# Designing a minibinder against a MerR family regulator

The target is a MerR family transcriptional regulator from Periweissella.

Target sequence: MEKEPVQYQLFRKIFSAERMVFRIGELSAMTGVSSRQLRYWEQKNYIQAMERGDEQAARSYRFREYARVMGIKYFQDQGYTLSASVKKINEYIDMANFVHVFVKEAIQTIEDYGDHIEIDLGWFDEATQQRLIAVQKDGKVTYKIIER

Starting binder: MSERERELLALVILVFLFEAVREIIDEGGIEDEEIRELPNEFFTQLIIFIAAFNNGDGEEVRRELPIDLRAFIEILRLIKERRR

Co-folded model of the target and the binder:
């Protein structure tokens, strides 16, 4: 009964909300890319280890590097060279980073009204105290401007 | 873009979204244990999505792709209450 994905079981053991970094062995196990190959990719600057503030700290990788490794593997499986695969996934990472920044910086508040969600995106025009509100309903997003 | 490639993009976006949620909580100094646990619900959904993606099961990936963002919304709402 060892037919369930080992990756799923490993994810459940490694991923807690409190632990968002991986050592190279964990990254290797989760992605199926050998530690030797991951070290080579890091040497080539295709993946990035986190900077260490403490010289005694083990080298670690952010969760985003898991996504990068999976993307490189995916594009290699599609027939891209290693360098082309890196270029392709970095385009997706740039788009994902925009989403990351948007979540952290643009979204001010979110209110759930049950049948729709309103997201305050900040000042549309601060001089007239107009706020920009995104309205999400039934998988569609529209916008409205309200005065404070 | 192929369906499989679209699934990869979703995986990348969701990983970055989860990181953003964690950073908001960590950088906001939120100590409330109930709020700090909300990312676990999002994380569980993300793990299931990743497993489906790794299995190459397109039907399962599509089923798991609509991640319930209720935990994420609640985190942002509670952080807003604390900032005011």
């Amino acid at each position: 009964m060892e037919k369930e994905p080992v990756q799923y079981q490993l994810f459940r053991k490694i991923f807690s909300a409190e632990r968002m970094v991986f050592r190279i062995g964990e990254l290797s196990a989760m992605t199926g890319v050998s530690s030797r190959q991951l070290r080579y990719w890091e040497q080539k600057n295709y993946i990035q280890a986190m900077e260490r503030g403490d010289e005694q700290a083990a080298r670690s990788y952010r969760f985003r590097e898991y996504a990068r490794v999976m993307g490189i593997k995916y594009f290699q499986d599609q027939g891209y060279t290693l360098s082309a695969s890196v270029k392709k996934i970095n385009e997706y990472i740039d788009m994902a980073n925009f989403v990351h920044v948007f979540v952290k910086e643009a979204i001010q508040t979110i209110e759930d009204y049950g049948d729709h969600i309103e997201i305050d995106l900040g000042w549309f025009d601060e001089a007239t105290q107009q706020r920009l509100i995104a309205v999400q309903k039934d998988g569609k997003v529209t916008y409205k401007i309200i005065e404070r | 873009m192929s369906e499989r490639e679209r699934e990869l993009l979703a995986l990348v976006i969701l990983v970055f979204l989860f990181e953003a949620v964690r950073e908001i909580i960590d950088e906001g100094g939120i100590e409330d244990e109930e709020i700090r646990e909300l990312p676990n619900e999002f994380f569980t959904q993300l793990i299931i999505f990743i497993a489906a993606f790794n299995n190459g099961d397109g039907e399962e990936v599509r089923r798991e792709l609509p991640i319930d963002l209720r935990a994420f919304i609640e985190i942002l709402r509670l952080i807003k209450e604390r900032r005011r």

All structures and outcomes here are computed predictions, and none is a laboratory measurement.

## E19Y + I73M

Binder E19 forms salt bridges with target R62 and R64 and hydrogen bonds to the backbone of F63 and R64, while binder I73 rests on target I110. Does E19Y + I73M weaken the interaction?

Prediction: Yes, severely. No reliable complex emerges. Losing the glutamate's polar network is a plausible cause, but the two replacements cannot be separated here.

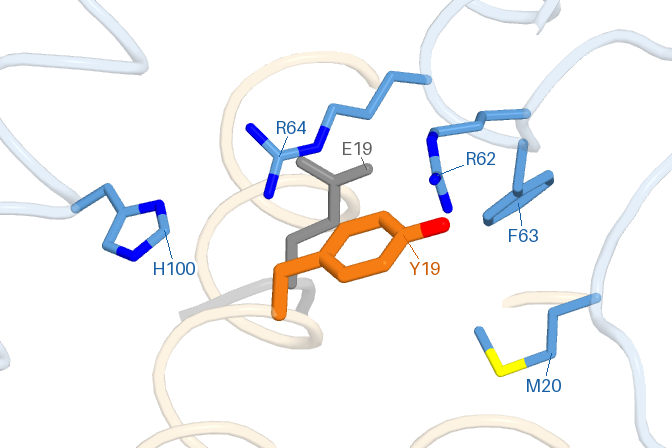
E19Y near target R62, F63 and R64, with the old side chain gray, the new one orange and target residues blue. The close-ups each come from a single predicted structure, whose polar contacts are dashed; the discussion ignores those that don't recur across predictions.

## F16W

Binder F16 sits among target R64, I93, A96, N97 and H100. Would F16W make the complex more or less stable?

Prediction: Less stable. Tryptophan keeps those neighbors and adds a hydrogen bond to N97, but a backbone hydrogen bond to H100 disappears. The site may suit the smaller ring better.

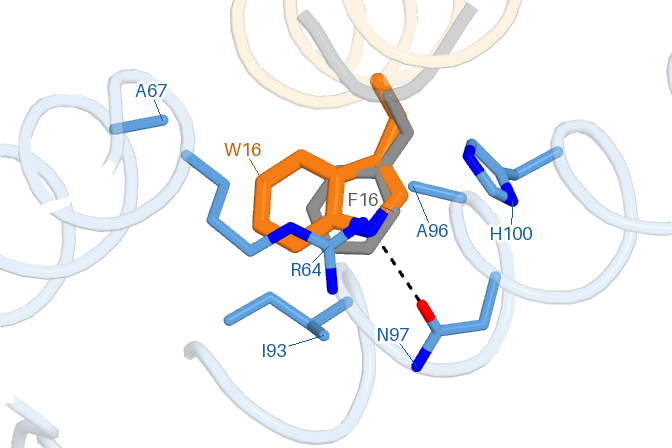
F16W among target R64, I93, A96, N97 and H100.

## E19I

Binder E19 pairs with target R62 and R64. How is binding affected by E19I?

Prediction: Negatively. Isoleucine lies against target M20, F63 and R64 but can form neither salt bridges nor side-chain hydrogen bonds. Binder E23 also loses its pairing with R62. Nonpolar contact seems a poor substitute for charge here.

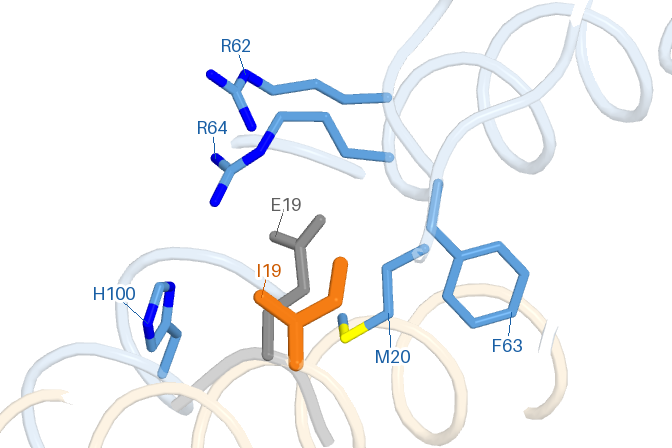
E19I beside target M20, R62, F63 and R64.

## E5D

Binder E5 touches target Y74, F75 and Y92, hydrogen bonding to the last. Does the E5D variant outperform the starting design?

Prediction: Yes, it binds better. Aspartate gives up F75 and Y92 and hydrogen bonds to Y74, including through the backbone. The shorter side chain may fit that tyrosine more neatly. This candidate becomes the current lead.

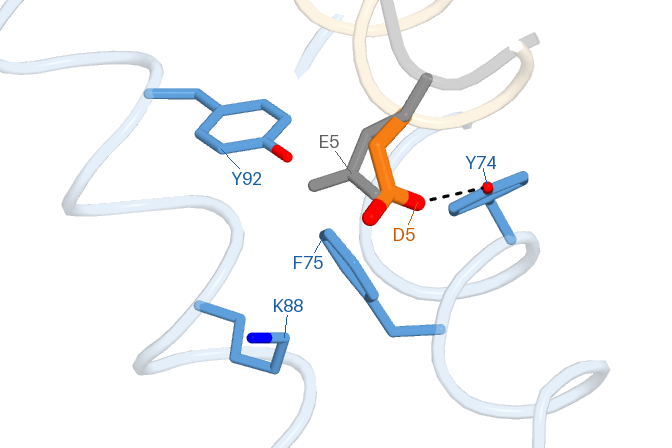
E5D near target Y74, F75 and Y92.

## F18M

Binder F18 leans on target M20 and F63. Does F18M weaken the interaction?

Prediction: No, it is essentially unaffected. Methionine keeps both partners and reaches target F15, so a flexible nonpolar chain apparently serves as well as the ring. The current lead keeps F18.

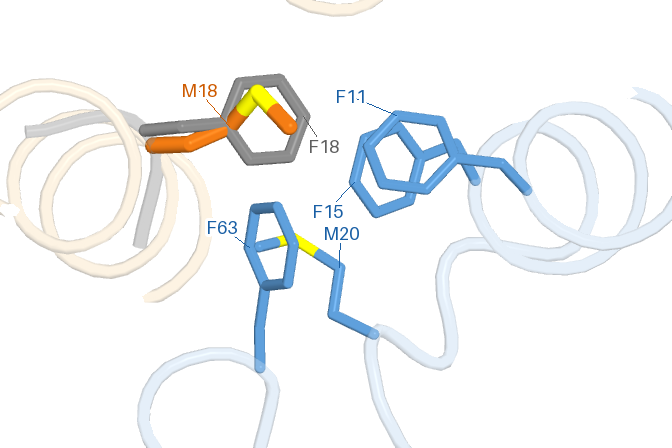
F18M beside target F15, M20 and F63.

## L9I + F72W

Binder L9 contacts target Y92 and M95, and binder F72 contacts target V103. Would L9I + F72W make the complex more or less stable?

Prediction: Less stable. Isoleucine retains only Y92, tryptophan finds no lasting partner, and binder M1 and L8 lose Y92. Both replacements stay hydrophobic, so shape is the likely problem, though either could be responsible.

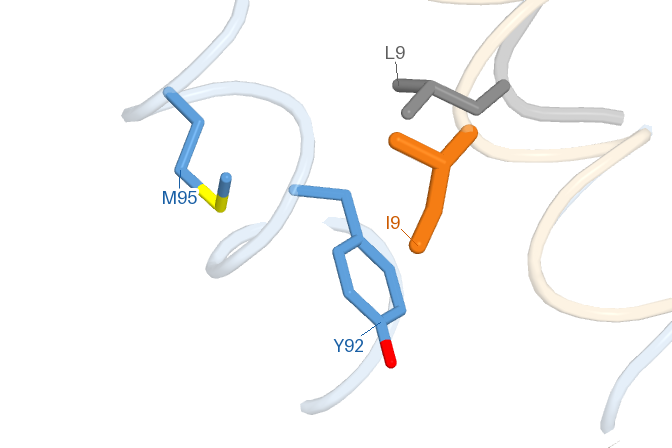
L9I with target Y92 and M95.

## P39F

Binder P39, in the second helix, has no persistent contact with the target. How is binding affected by P39F?

Prediction: Positively. Phenylalanine has no persistent contact either, so the contacts do not explain the gain. Removing a proline might let the helix settle better. P39F joins E5D in the current lead.

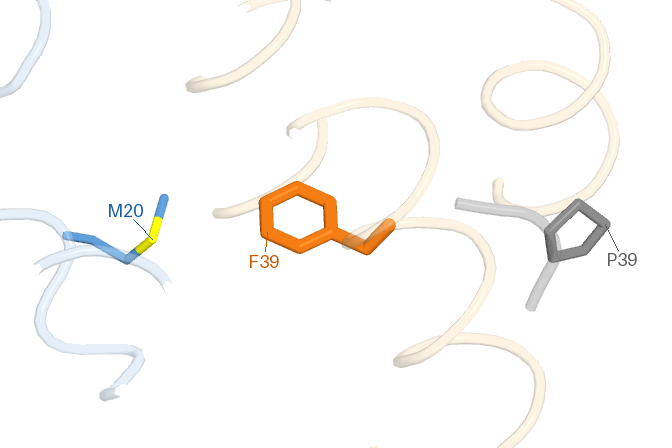
P39F near target M20, with the old binder laid onto the new pose.

## F43I

Binder F43 meets the aromatic target residues F11, F15 and F63. Does the F43I variant outperform the current lead?

Prediction: No, it is on par. Isoleucine touches only F15, which suggests that the ring's wider reach is dispensable. The replacement is not kept.

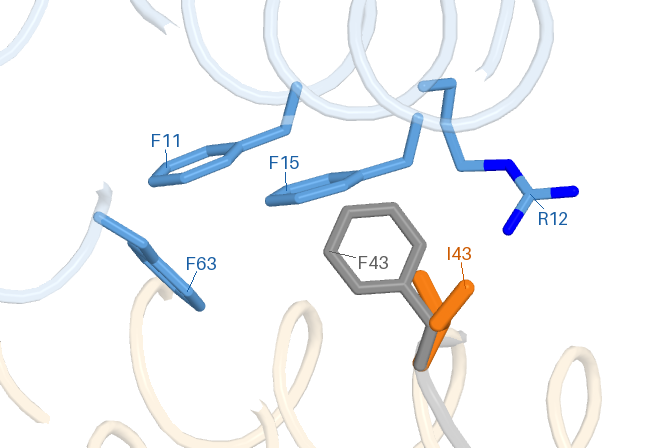
F43I near target F11, F15 and F63.

## V15E

Binder V15 nestles against target F63 and A67. Does V15E weaken the interaction?

Prediction: Yes. Glutamate also reaches target Y66, but it brings a charge into a largely nonpolar patch, and binder E19 loses its hydrogen bonds to the backbone of F63 and R64. Both effects probably cost binding.

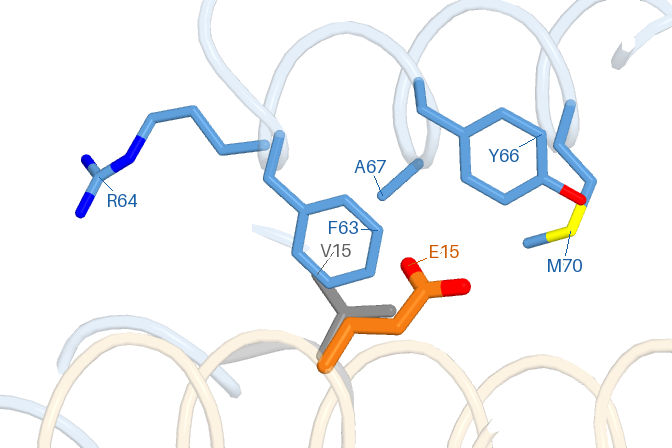
V15E among target F63, R64, Y66 and A67.

## V15I

At the same spot, between target F63 and A67, would binder V15I make the complex more or less stable?

Prediction: About equally stable. Isoleucine reaches Y66 as glutamate did, but leaves the bonds of binder E19 intact. The site seems to accept a little more bulk if it is nonpolar. V15 stays.

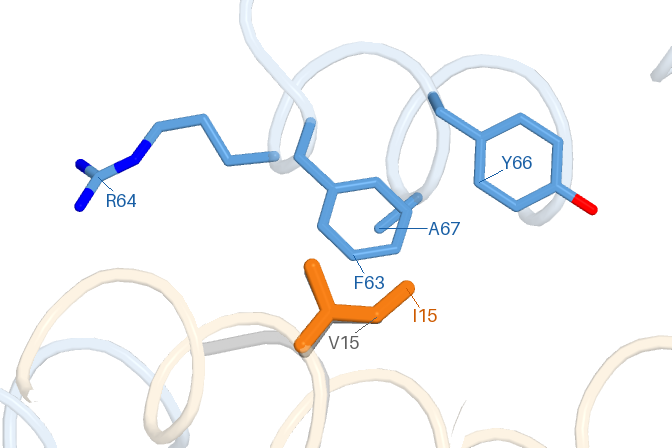
V15I beside target F63, Y66 and A67.

## I50K

Binder I50 fits against target F11, F63 and Y66. How is binding affected by I50K?

Prediction: Negatively. Lysine keeps F11 and Y66 but loses F63. Its charged tip gains no acidic partner, and this aromatic cluster probably prefers a fully hydrophobic neighbor.

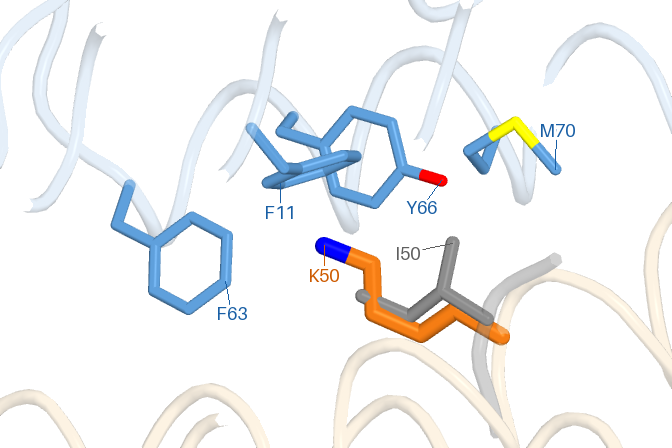
I50K among target F11, F63 and Y66.

## L17A

Binder L17 rests on target V103. Does the L17A variant outperform the current lead?

Prediction: No, the two perform alike. Alanine only grazes target V99, so the leucine's contact appears to contribute little. The current lead is unchanged.

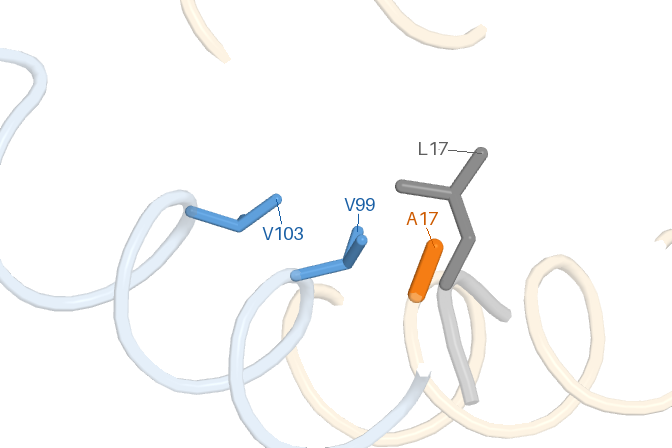
L17A near target V99 and V103.

## I13T + F72K

Binder I13 covers target A96 and V99, and binder F72 meets target V103. Does I13T + F72K weaken the interaction?

Prediction: Yes. Threonine holds only V99, and lysine makes no consistent contact. Both replacements remove hydrophobic cover from one target helix, a likely cause, although their shares are unknown.

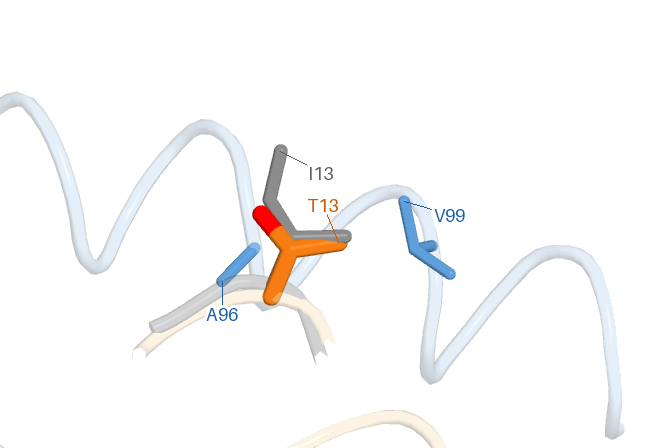
I13T beside target A96 and V99.

## E19K + L76Y

Binder E19 bridges to target R62 and R64, while binder L76 lies on target V103 and I110. Would E19K + L76Y make the complex more or less stable?

Prediction: Far less stable, with no dependable binding arrangement. Lysine would face two arginines and probably be repelled, but the bulkier tyrosine may also contribute.

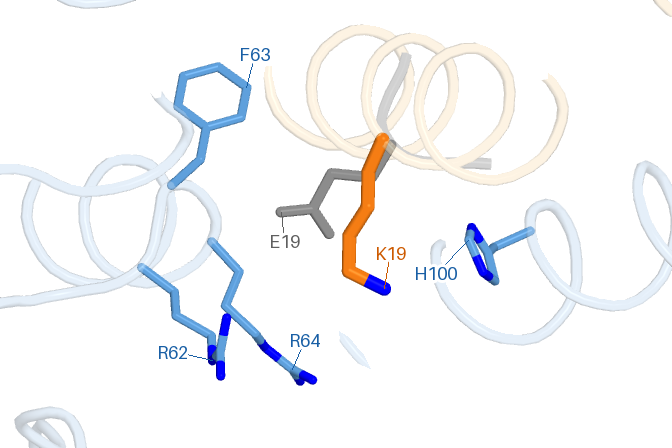
E19K near target R62, F63 and R64.

## E19Y

Binder E19 still grips target R62, R64 and the nearby backbone. How is binding affected by E19Y alone?

Prediction: Negatively. Tyrosine merely lies against R64, and binder E23 switches its salt bridge from R62 to R64. As with isoleucine, the missing carboxylate is the likely cause. The drop is milder than with E19Y + I73M, but that candidate had a different parent, so the role of I73M remains uncertain.

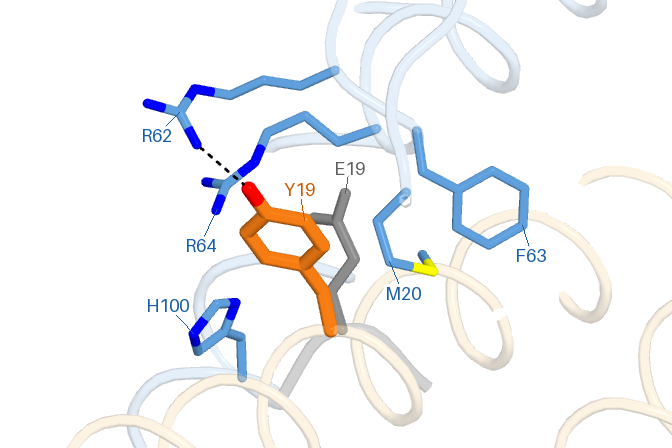
E19Y beside target R62, F63 and R64.

## F16P + E27G

Binder F16 occupies the site lined by target R64, I93, A96, N97 and H100, and binder E27 pairs with target K104. Does the F16P + E27G variant outperform the current lead?

Prediction: No, it falls far behind. The binder shifts, proline touches only H100, and the salt bridge is gone. Proline and glycine both tend to destabilize helices, so the first helix may suffer along with its contacts. Neither replacement can be singled out.

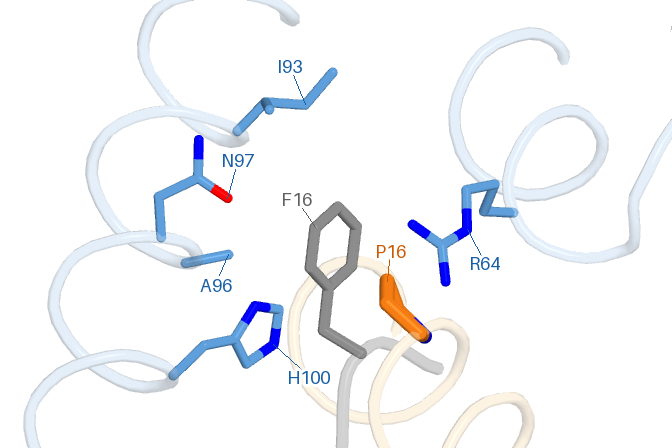
F16P near target R64, I93, A96, N97 and H100.

## R22I

In the current lead, binder R22 has no stable hold on the target. Does R22I weaken the interaction?

Prediction: No, it hardly changes. Isoleucine just brushes target R19, and a new salt bridge from binder D26 to R19 brings no net gain. The position seems peripheral, and R22 stays.

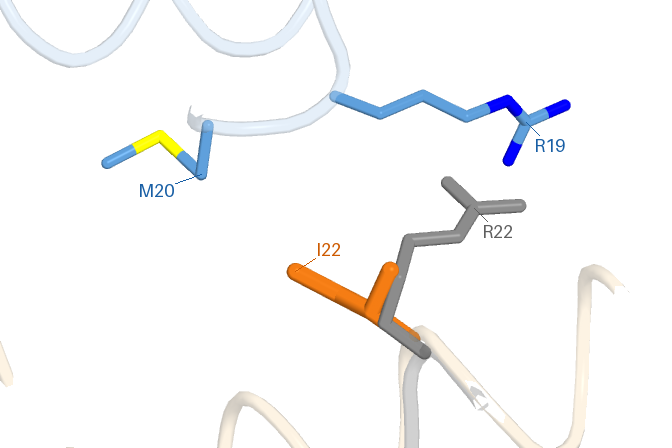
R22I near target R19 and M20.

## F18Y

Binder F18 contacts target M20 and F63. Would F18Y make the complex more or less stable?

Prediction: About equally stable. Tyrosine keeps both contacts, and binder R22 gains a hydrogen bond to the backbone of target E18. Together with F18M, this suggests that various large, mostly nonpolar side chains fit. F18 is retained.

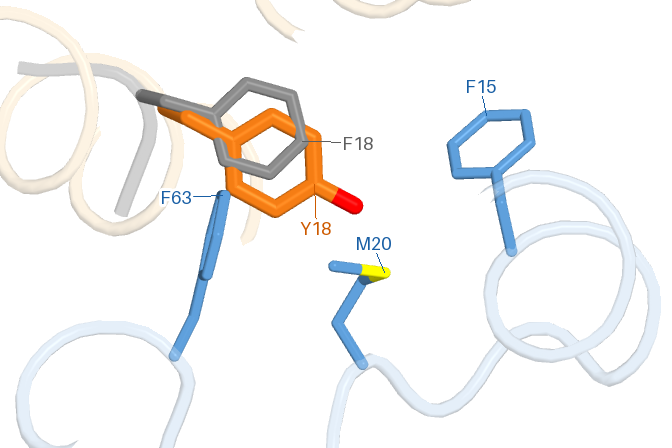
F18Y beside target M20 and F63.

## A20L + T44E

Binder A20 touches target H100 and V103, while binder T44 makes no regular contact. How is binding affected by A20L + T44E?

Prediction: Positively. Leucine extends to target K104, and glutamate forms a hydrogen bond to target Y8 and a salt bridge with target R12. These gains appear to outweigh binder E23 losing H100 and K104, and binder E74 approaching the like-charged target D112. Either replacement could account for the improvement, and both are carried forward.

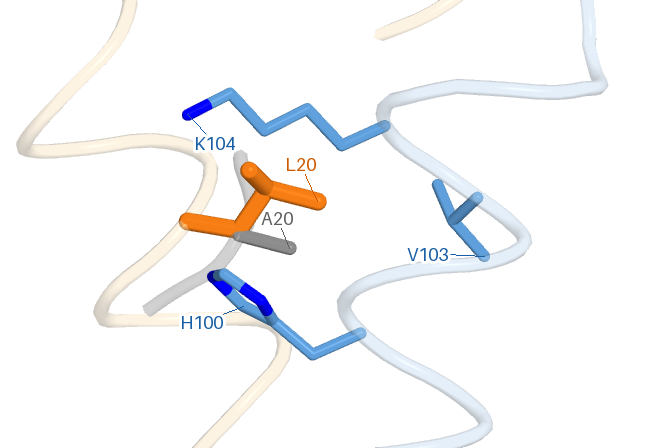
A20L against target H100, V103 and K104.

## The final design

The best design carries E5D + A20L + P39F + T44E. It is predicted to bind far better than the starting binder, with a confidently modelled interface.

Final binder: MSERDRELLALVILVFLFELVREIIDEGGIEDEEIRELFNEFFEQLIIFIAAFNNGDGEEVRRELPIDLRAFIEILRLIKERRR

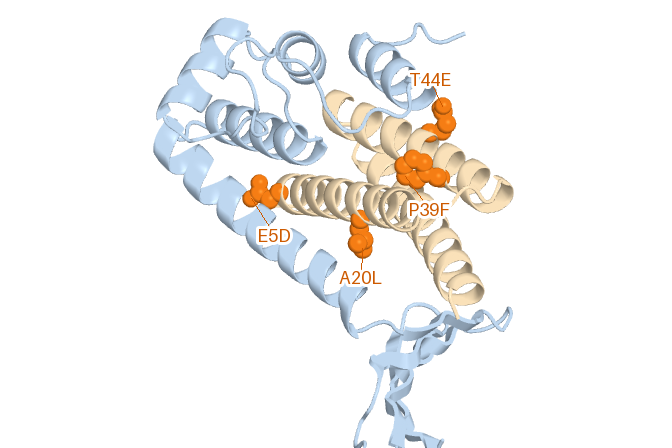
The final complex, with the target pale blue, the binder pale orange and side chains that differ from the start as orange spheres.

## What does this target want from a binder?

The predictions favor glutamate at binder position 19, where it engages target R62, R64 and the adjacent backbone. Every candidate that replaces it fares worse.

Around that anchor, they favor well-fitted hydrophobic side chains: phenylalanine at binder 16 near target I93 and H100, valine or isoleucine at 15 against target F63 and A67, and isoleucine at 50 against target F11, F63 and Y66. Binder L9, I13 and F72 also look worth keeping, though they were replaced only in pairs.

Toward the edges, the predictions favor aspartate at binder 5 beside target Y74, and leucine at 20 together with glutamate at 44, the latter facing target Y8 and R12. Phenylalanine at 39 is preferred to proline for reasons that remain unclear. Binder positions 17, 18, 22 and 43 tolerate the replacements tried.

The predictions argue against charges at binder 15 or 50, a larger ring at 16, and putting proline and glycine together into the first helix.